The target is a tetratricopeptide repeat protein.

Target sequence: MDKSLDTRIGQILAQQLPPQASAKALNELGKQYQEQQDLDAAIACWEQSMACYGKPGFAQAQLMKAYNARRRQCSEAGDGKGLEQYSEKIDALMQQSKDAIRYGF

Starting nanobody: QVQLVESGGGLVQAGGSLRLSCAASRYILNFNPVAWFRRAPGKEREFVAAIGARDGSTYYADSVKGRFTISRDHAKNTVSLQMNSLRPEDTAVYYCAISFFPSVPLSSRLYFYWGQGTRVTVSA

Structure prediction before any mutation:
Amino acid sequence: MDKSLDTRIGQILAQQLPPQASAKALNELGKQYQEQQDLDAAIACWEQSMACYGKPGFAQAQLMKAYNARRRQCSEAGDGKGLEQYSEKIDALMQQSKDAIRYGF
Amino acid sequence: QVQLVESGGGLVQAGGSLRLSCAASRYILNFNPVAWFRRAPGKEREFVAAIGARDGSTYYADSVKGRFTISRDHAKNTVSLQMNSLRPEDTAVYYCAISFFPSVPLSSRLYFYWGQGTRVTVSA
């Protein structure tokens, strides 16, 4: 029996694993939800993964793709609020990525 | 989806106090940086205070230092802003927001989920 998303994320975070290990576990959980076509749950997992380990990587790349997909869905549905919200999240990821490239090399 | 709900706003006379609270539909407030921003009519959102996810570090805008205190209640999965010695210029809609970056951002553009806001009005 699958546990709720919040319970599964919370169990990973409560283990207080090293940052990279927590991020890896959350990346894999997000992939499982993506395979089930539950993009909102996948996004939640990858957002928490990014919070655990800040170097650019798998979670940021997947979030960029997922936010763009959700933004397109909001546009097609006429959901202006959702369109703006995902546009802001994309901007935040792009800003962090530019900062990491500029200052992390 | 993450939903944030602010509460505790209202009308108060200058010199008074209010305590704002931020709750989440999910328990993730315990694990992420949380900030309060405010917006006065006709102005941009401005940073007020933030609290870090793991170390509990706190940050305050200069205009509120010594008057406002941000705190987290891990058991209730809430973040609070205690506002003392309120001034008319503190009048604004106050928003809580969470980020998913490891470091505590001070720029509103680096916060991913926002509440609807709670109005604070401080009368002279």
């Amino acid at each position: 029996m699958d546990k709720s998303l919040d319970t599964r994320i919370g169990q990973i975070l409560a283990q207080q694993l090293p940052p990279q290990a927590s991020a890896k576990a959350l990346n894999e959980l997000g992939k499982q939800y993506q395979e089930q076509q539950d993009l909102d749950a996948a996004i939640a997992c990858w957002e928490q993964s990014m919070a655990c380990y800040g170097k650019p990587g798998f979670a940021q790349a997947q979030l960029m793709k997922a936010y763009n997909a959700r933004r397109r869905q909001c546009s097609e549905a006429g959901d202006g609020k959702g369109l703006e919200q995902y546009s802001e999240k994309i901007d935040a990821l792009m800003q962090q990525s530019k900062d990491a490239i500029r200052y992390g090399f | 989806q993450v939903q944030l709900v602010e509460s505790g706003g209202g009308l108060v006379q200058a010199g008074g106090s209010l305590r704002l609270s931020c709750a989440a539909s999910r328990y993730i407030l315990n694990f992420n940086p949380v900030a309060w921003f405010r917006r006065a009519p006709g102005k941009e959102r401005e940073f007020v205070a933030a609290i870090g996810a793991r170390d509990g570090s706190t940050y305050y805008a200069d205009s509120v230092k010594g008057r406002f205190t941000i705190s987290r209640d891990h058991a209730k999965n809430t973040v609070s802003l205690q506002m003392n010695s309120l001034r008319p210029e503190d009048t604004a809609v106050y928003y809580c927001a969470i980020s998913f970056f490891p470091s505590v951002p001070l720029s509103s553009r680096l916060y991913f989920y926002w509440g609807q806001g709670t109005r604070v009005t401080v009368s002279a």

All structures here are predicted, and every binding outcome is computed from them rather than measured.

Round 1 tries F100N in the nanobody's CDR3. Phe100 rests against the target's helical Glu47 and Ala51, with a backbone hydrogen bond to Ala51. Predicted binding is far weaker than for the starting design, which remains the running best. No reliable bound arrangement emerges, possibly because a small amide cannot replace the ring's nonpolar surface.

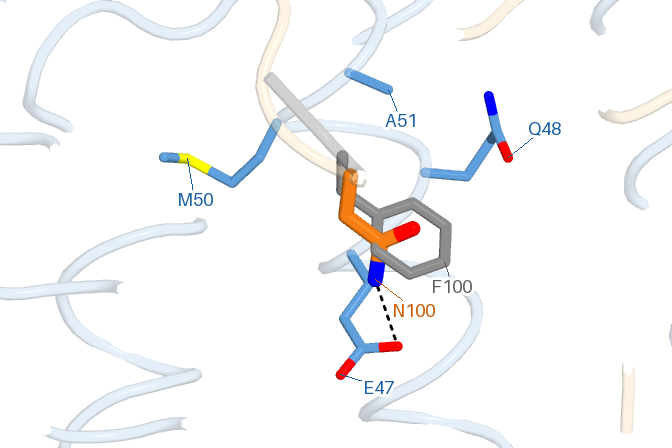
F100N is shown with the old side chain gray, the new one orange, and target Glu47, Gln48, Met50 and Ala51 blue. Throughout, dashed lines are the polar contacts of just the one model drawn; the description keeps to bonds found in a majority of the models.

Round 2 makes N32Y in CDR1, where Asn32 hydrogen bonds to target Gln48. The modelled interaction gets much weaker. The variant's placement is uncertain, but tyrosine may be too bulky for this short polar contact.

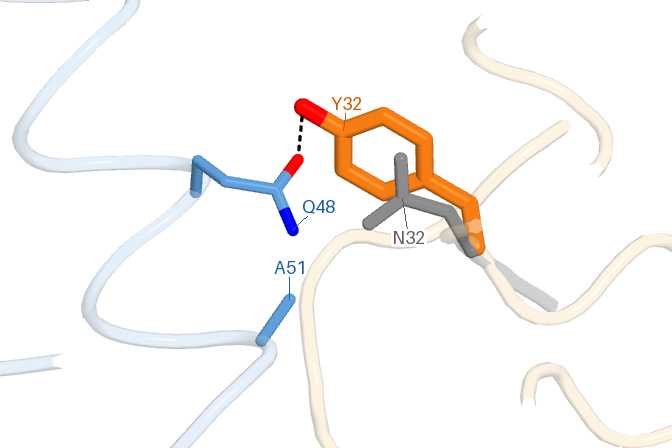
N32Y is shown beside target Gln48 and Ala51.

In round 3, F101Y adds a hydroxyl to a CDR3 ring touching target Met50 and Gln96. Predicted binding is about the same, so the edit is not kept. Tyr101 contacts target Gln96, Asp99 and Phe105, and hydrogen bonds to Asp99 and the Gln95 backbone. Those gains may be offset by lost hydrogen bonds from binder Phe100 and Tyr113 to target Ala51 and Lys89, respectively.

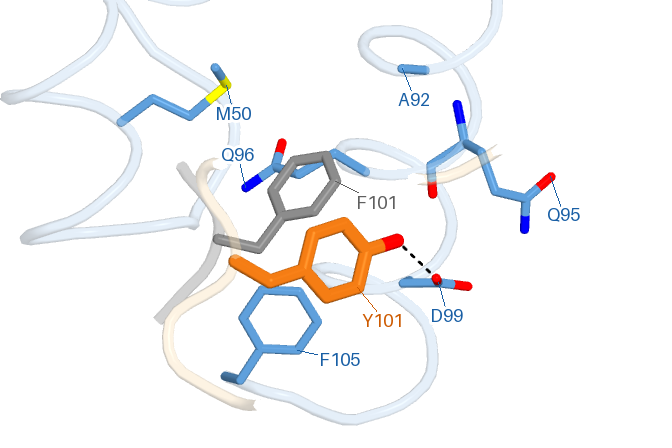
F101Y appears with target Met50, Gln95, Gln96, Asp99 and Phe105.

Round 4 tests F112N in CDR3. Phe112 nestles among target Met50, Tyr67, Lys89, Ala92 and Leu93. This variant is expected to be a far weaker binder, and it has no dependable pose. Asparagine probably leaves this largely hydrophobic pocket underfilled.

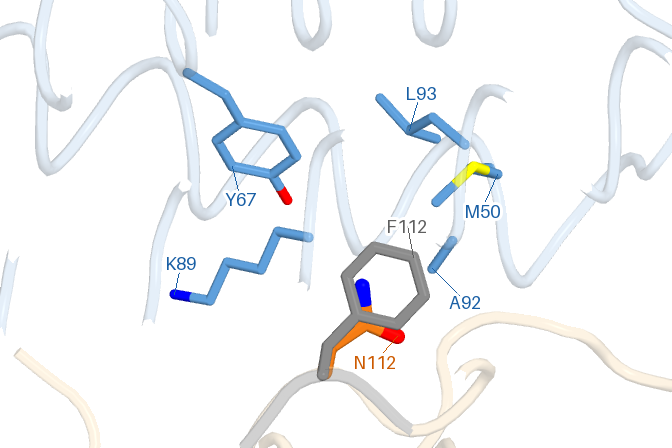
F112N is overlaid on the earlier pose, among target Met50, Tyr67 and Leu93.

Round 5 brings L110I, at a CDR3 leucine lying against target Gln95. The variant is predicted to bind worse. Its contacts are unresolved, though branching closer to the backbone might disturb the loop.

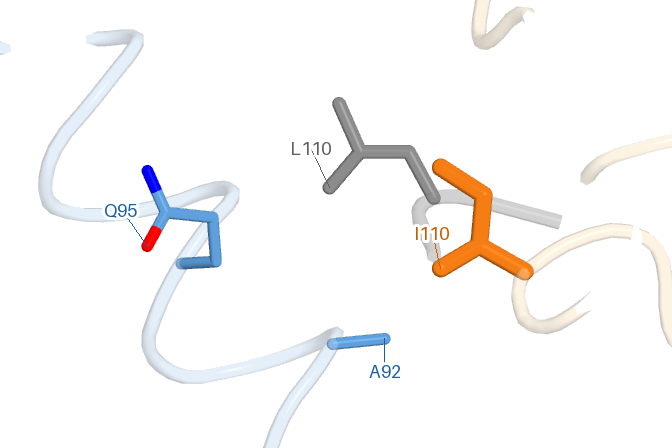
L110I is drawn with target Ala92 and Gln95.

Round 6 is P102L. Pro102 in CDR3 meets a target loop at Tyr53 and Gly54. The edit is predicted to diminish binding sharply, leaving no convincing complex. Proline's compact, rigid ring may shape CDR3 to fit that loop.

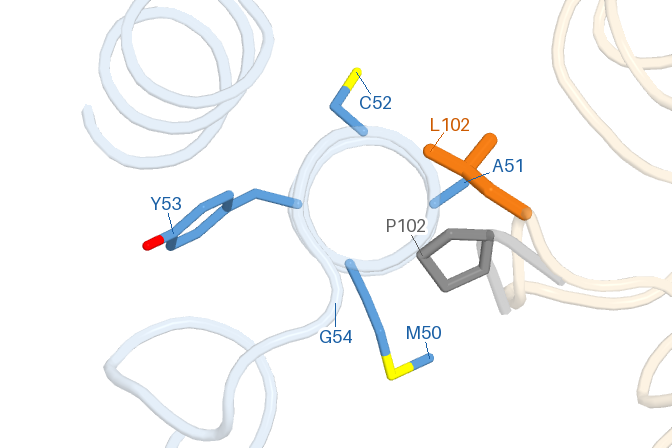
P102L is overlaid on the earlier pose, near target Tyr53 and Gly54.

Round 7 makes F100Y, at the ring lying on target Glu47 and Ala51. Predicted binding is weaker. The new contacts are uncertain, but the hydroxyl may crowd the site or lack a partner.

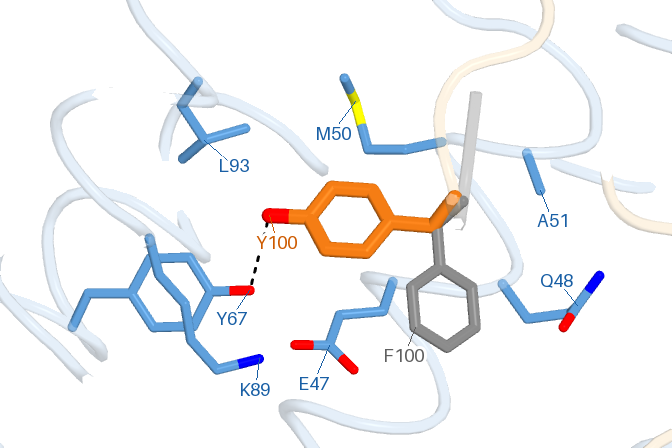
F100Y appears with target Glu47, Met50, Ala51 and Tyr67.

In round 8, F100R replaces the same ring beside target Glu47 and Ala51. The modelled interaction gets far weaker, with no trustworthy pose. Any attraction to Glu47 apparently cannot make up for losing the ring's packing.

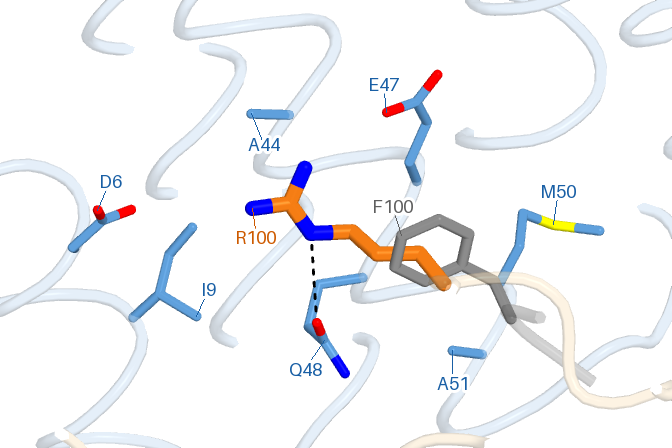
F100R is shown near target Glu47, Gln48, Met50 and Ala51.

Round 9 tries F112I, where phenylalanine occupies the pocket around target Met50, Tyr67 and Leu93. The result is expected to be a weaker binder, and it cannot be placed reliably. The loss is smaller than with asparagine, suggesting that hydrophobicity helps but size and shape also matter.

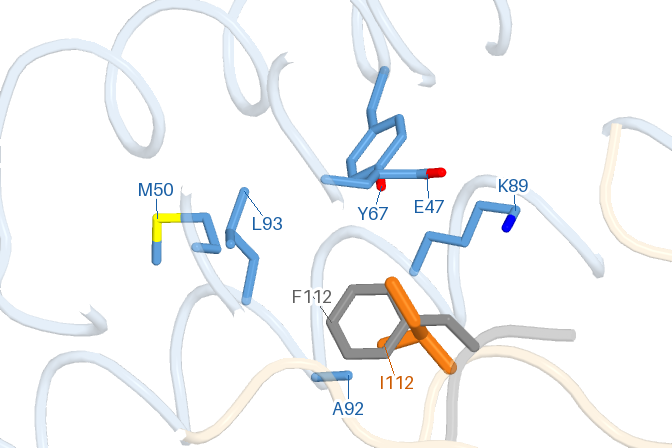
F112I is drawn among target Met50, Tyr67, Lys89, Ala92 and Leu93.

Round 10 tests F100L, again at the contact with target Glu47 and Ala51. This edit is predicted to diminish binding. Leu100 keeps the backbone bond to Ala51 and touches target Glu47 and Met50. Some contacts form elsewhere, but binder Leu110 and Tyr113 lose their packing against target Gln95 and Lys89, respectively. Leucine seems only a partial substitute for the flat ring.

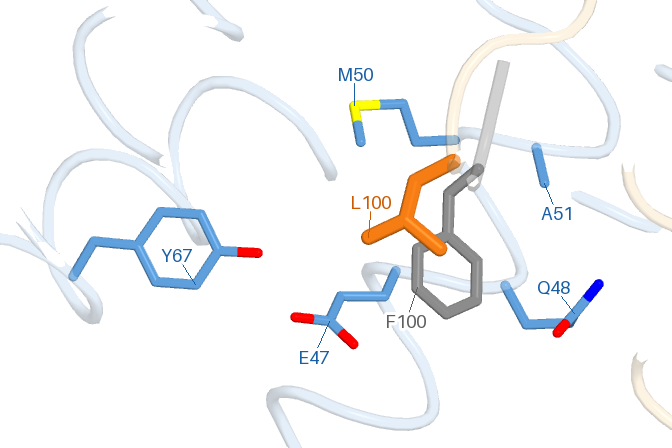
F100L appears beside target Glu47, Met50 and Ala51.

Round 11 makes F100K, exchanging the ring on target Glu47 and Ala51 for lysine. The variant is predicted to bind much worse. No clear pose emerges, and as with arginine, a flexible charged chain probably suits this surface poorly.

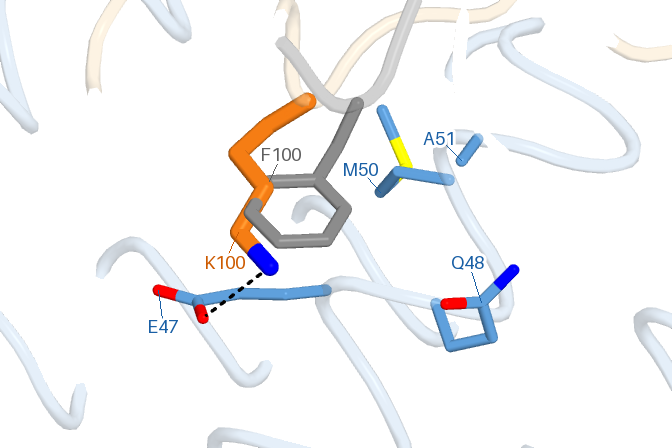
F100K is shown with target Glu47, Gln48, Met50 and Ala51.

Round 12 tries L110R, at the leucine touching target Gln95. Predicted binding is stronger, and this variant replaces the starting design as the running best. Arg110 still lies against Gln95 and adds a salt bridge to target Asp99, so its length and charge likely both help. Elsewhere, binder Arg45 pairs with target Glu88, and binder Phe101 shifts from target Met50 to Gln95 as Phe100 picks up Met50. Binder Tyr27 loses target Ile9, and binder Tyr113 loses its hydrogen bond to target Lys89.

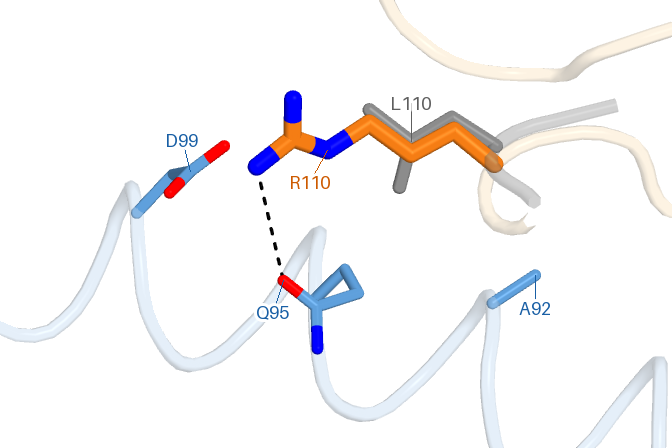
L110R is drawn with target Ala92, Gln95 and Asp99.

With Arg110 carried forward, round 13 makes F112H, at the ring surrounded by target Met50, Tyr67, Lys89, Ala92 and Leu93. The modelled interaction gets much weaker, and its geometry is uncertain. Histidine is aromatic, but probably too polar and small for this pocket.

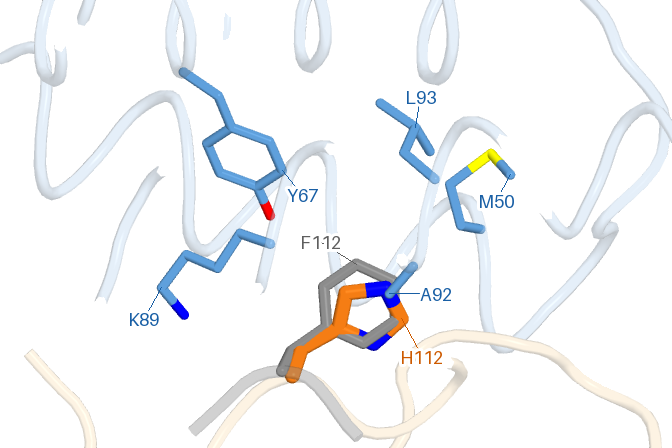
F112H appears among target Met50, Tyr67, Lys89, Ala92 and Leu93.

Round 14 tests Y111R. Tyr111 in CDR3 only grazes target Glu88 and Ala92. Predicted binding is far weaker, with no credible docked arrangement. Such light contacts do not explain the loss, though tyrosine might support the loop's fold.

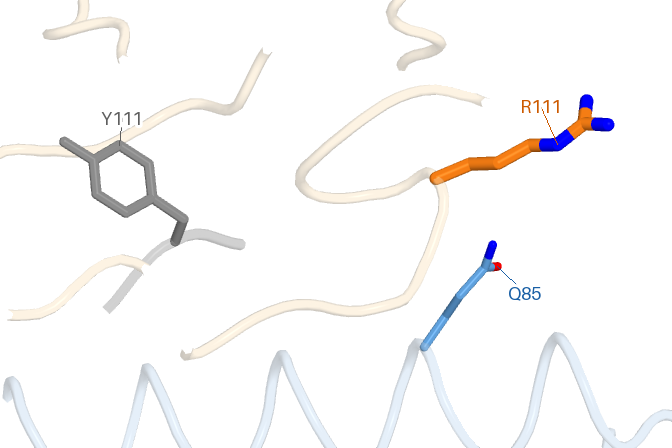
Y111R is overlaid on the earlier pose, near target Gln85.

Round 15 is Y27K in CDR1, where Tyr27 leans on target Asp6. The edit is predicted to boost binding and joins L110R in the running best. Lys27 keeps that contact and adds a backbone hydrogen bond to Asp6, while binder Phe100 gains contact with target Gln48. A positive side chain plausibly suits this acidic spot, although Lys27 shows no salt bridge.

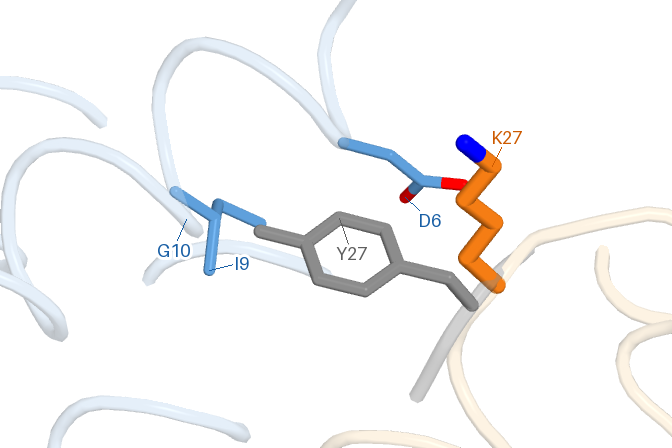
Y27K is shown beside target Asp6, Ile9 and Gly10.

Round 16 makes S103D, at a CDR3 serine with no persistent target contact. Predicted binding is essentially unchanged, so the running best keeps serine. Aspartate finds no lasting partner either, which probably explains the indifference.

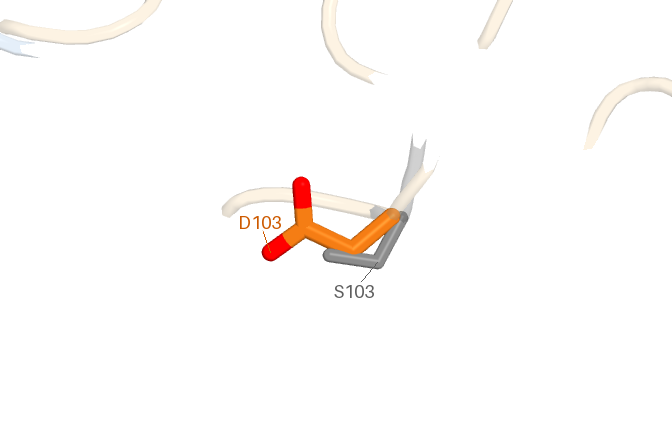
S103D is shown with no target residue close enough to draw.

Round 17 tries F101S, where Phe101 now lies against target Gln95 and Gln96. The variant is predicted to bind better and becomes the running best. Ser101 only brushes target Ala51 and Gln96, but binder Phe100 and Pro102 gain packing against Ala51, and framework Gln1 hydrogen bonds to target Asp40. Removing the ring may let its neighbours settle closer.

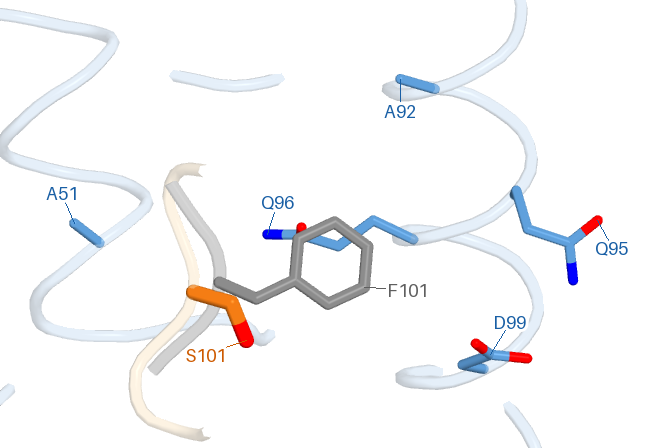
F101S appears with target Ala51, Gln95 and Gln96.

The overall best carries Y27K, F101S and L110R. It has a confidently modelled interface and is expected to be a far stronger binder than the starting design.

Final sequence: QVQLVESGGGLVQAGGSLRLSCAASRKILNFNPVAWFRRAPGKEREFVAAIGARDGSTYYADSVKGRFTISRDHAKNTVSLQMNSLRPEDTAVYYCAISFSPSVPLSSRRYFYWGQGTRVTVSA

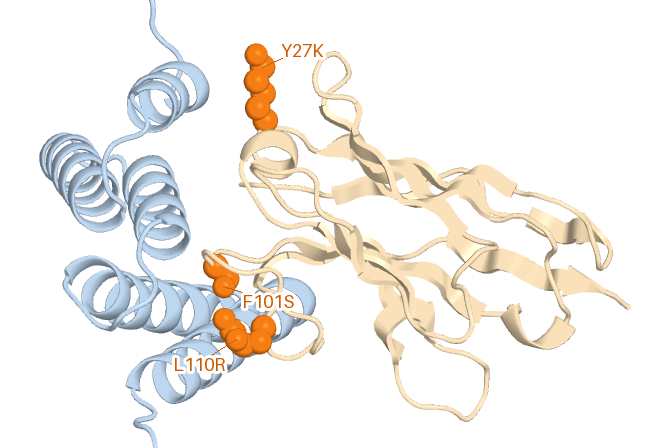
The whole final complex shows the target in pale blue and the binder in pale orange, with Y27K, F101S and L110R as orange spheres.

For this target, the predictions favor a nonpolar CDR3 core: Phe100 on target Glu47, Met50 and Ala51, Phe112 in the pocket around target Tyr67 and Leu93, and Pro102 against target Tyr53 and Gly54. Around that core, they favor positive residues near the target's acidic ones, with binder Arg110 at Asp99 and binder Lys27 at Asp6. Binder Arg26 and Arg109 also form salt bridges, to target Asp6 and Asp91, while binder Phe31 packs around target Leu13 and binder Tyr113 hydrogen bonds to target Glu47, though these positions go untested.

The predictions also prefer a small serine at binder position 101, Asn32 for its hydrogen bond to target Gln48, and Tyr111 over arginine. They argue against isoleucine at 110, leucine at 102 and tyrosine at 32, and strongly against trading Phe100 or Phe112 for a small polar side chain, or Phe100 for a positive one.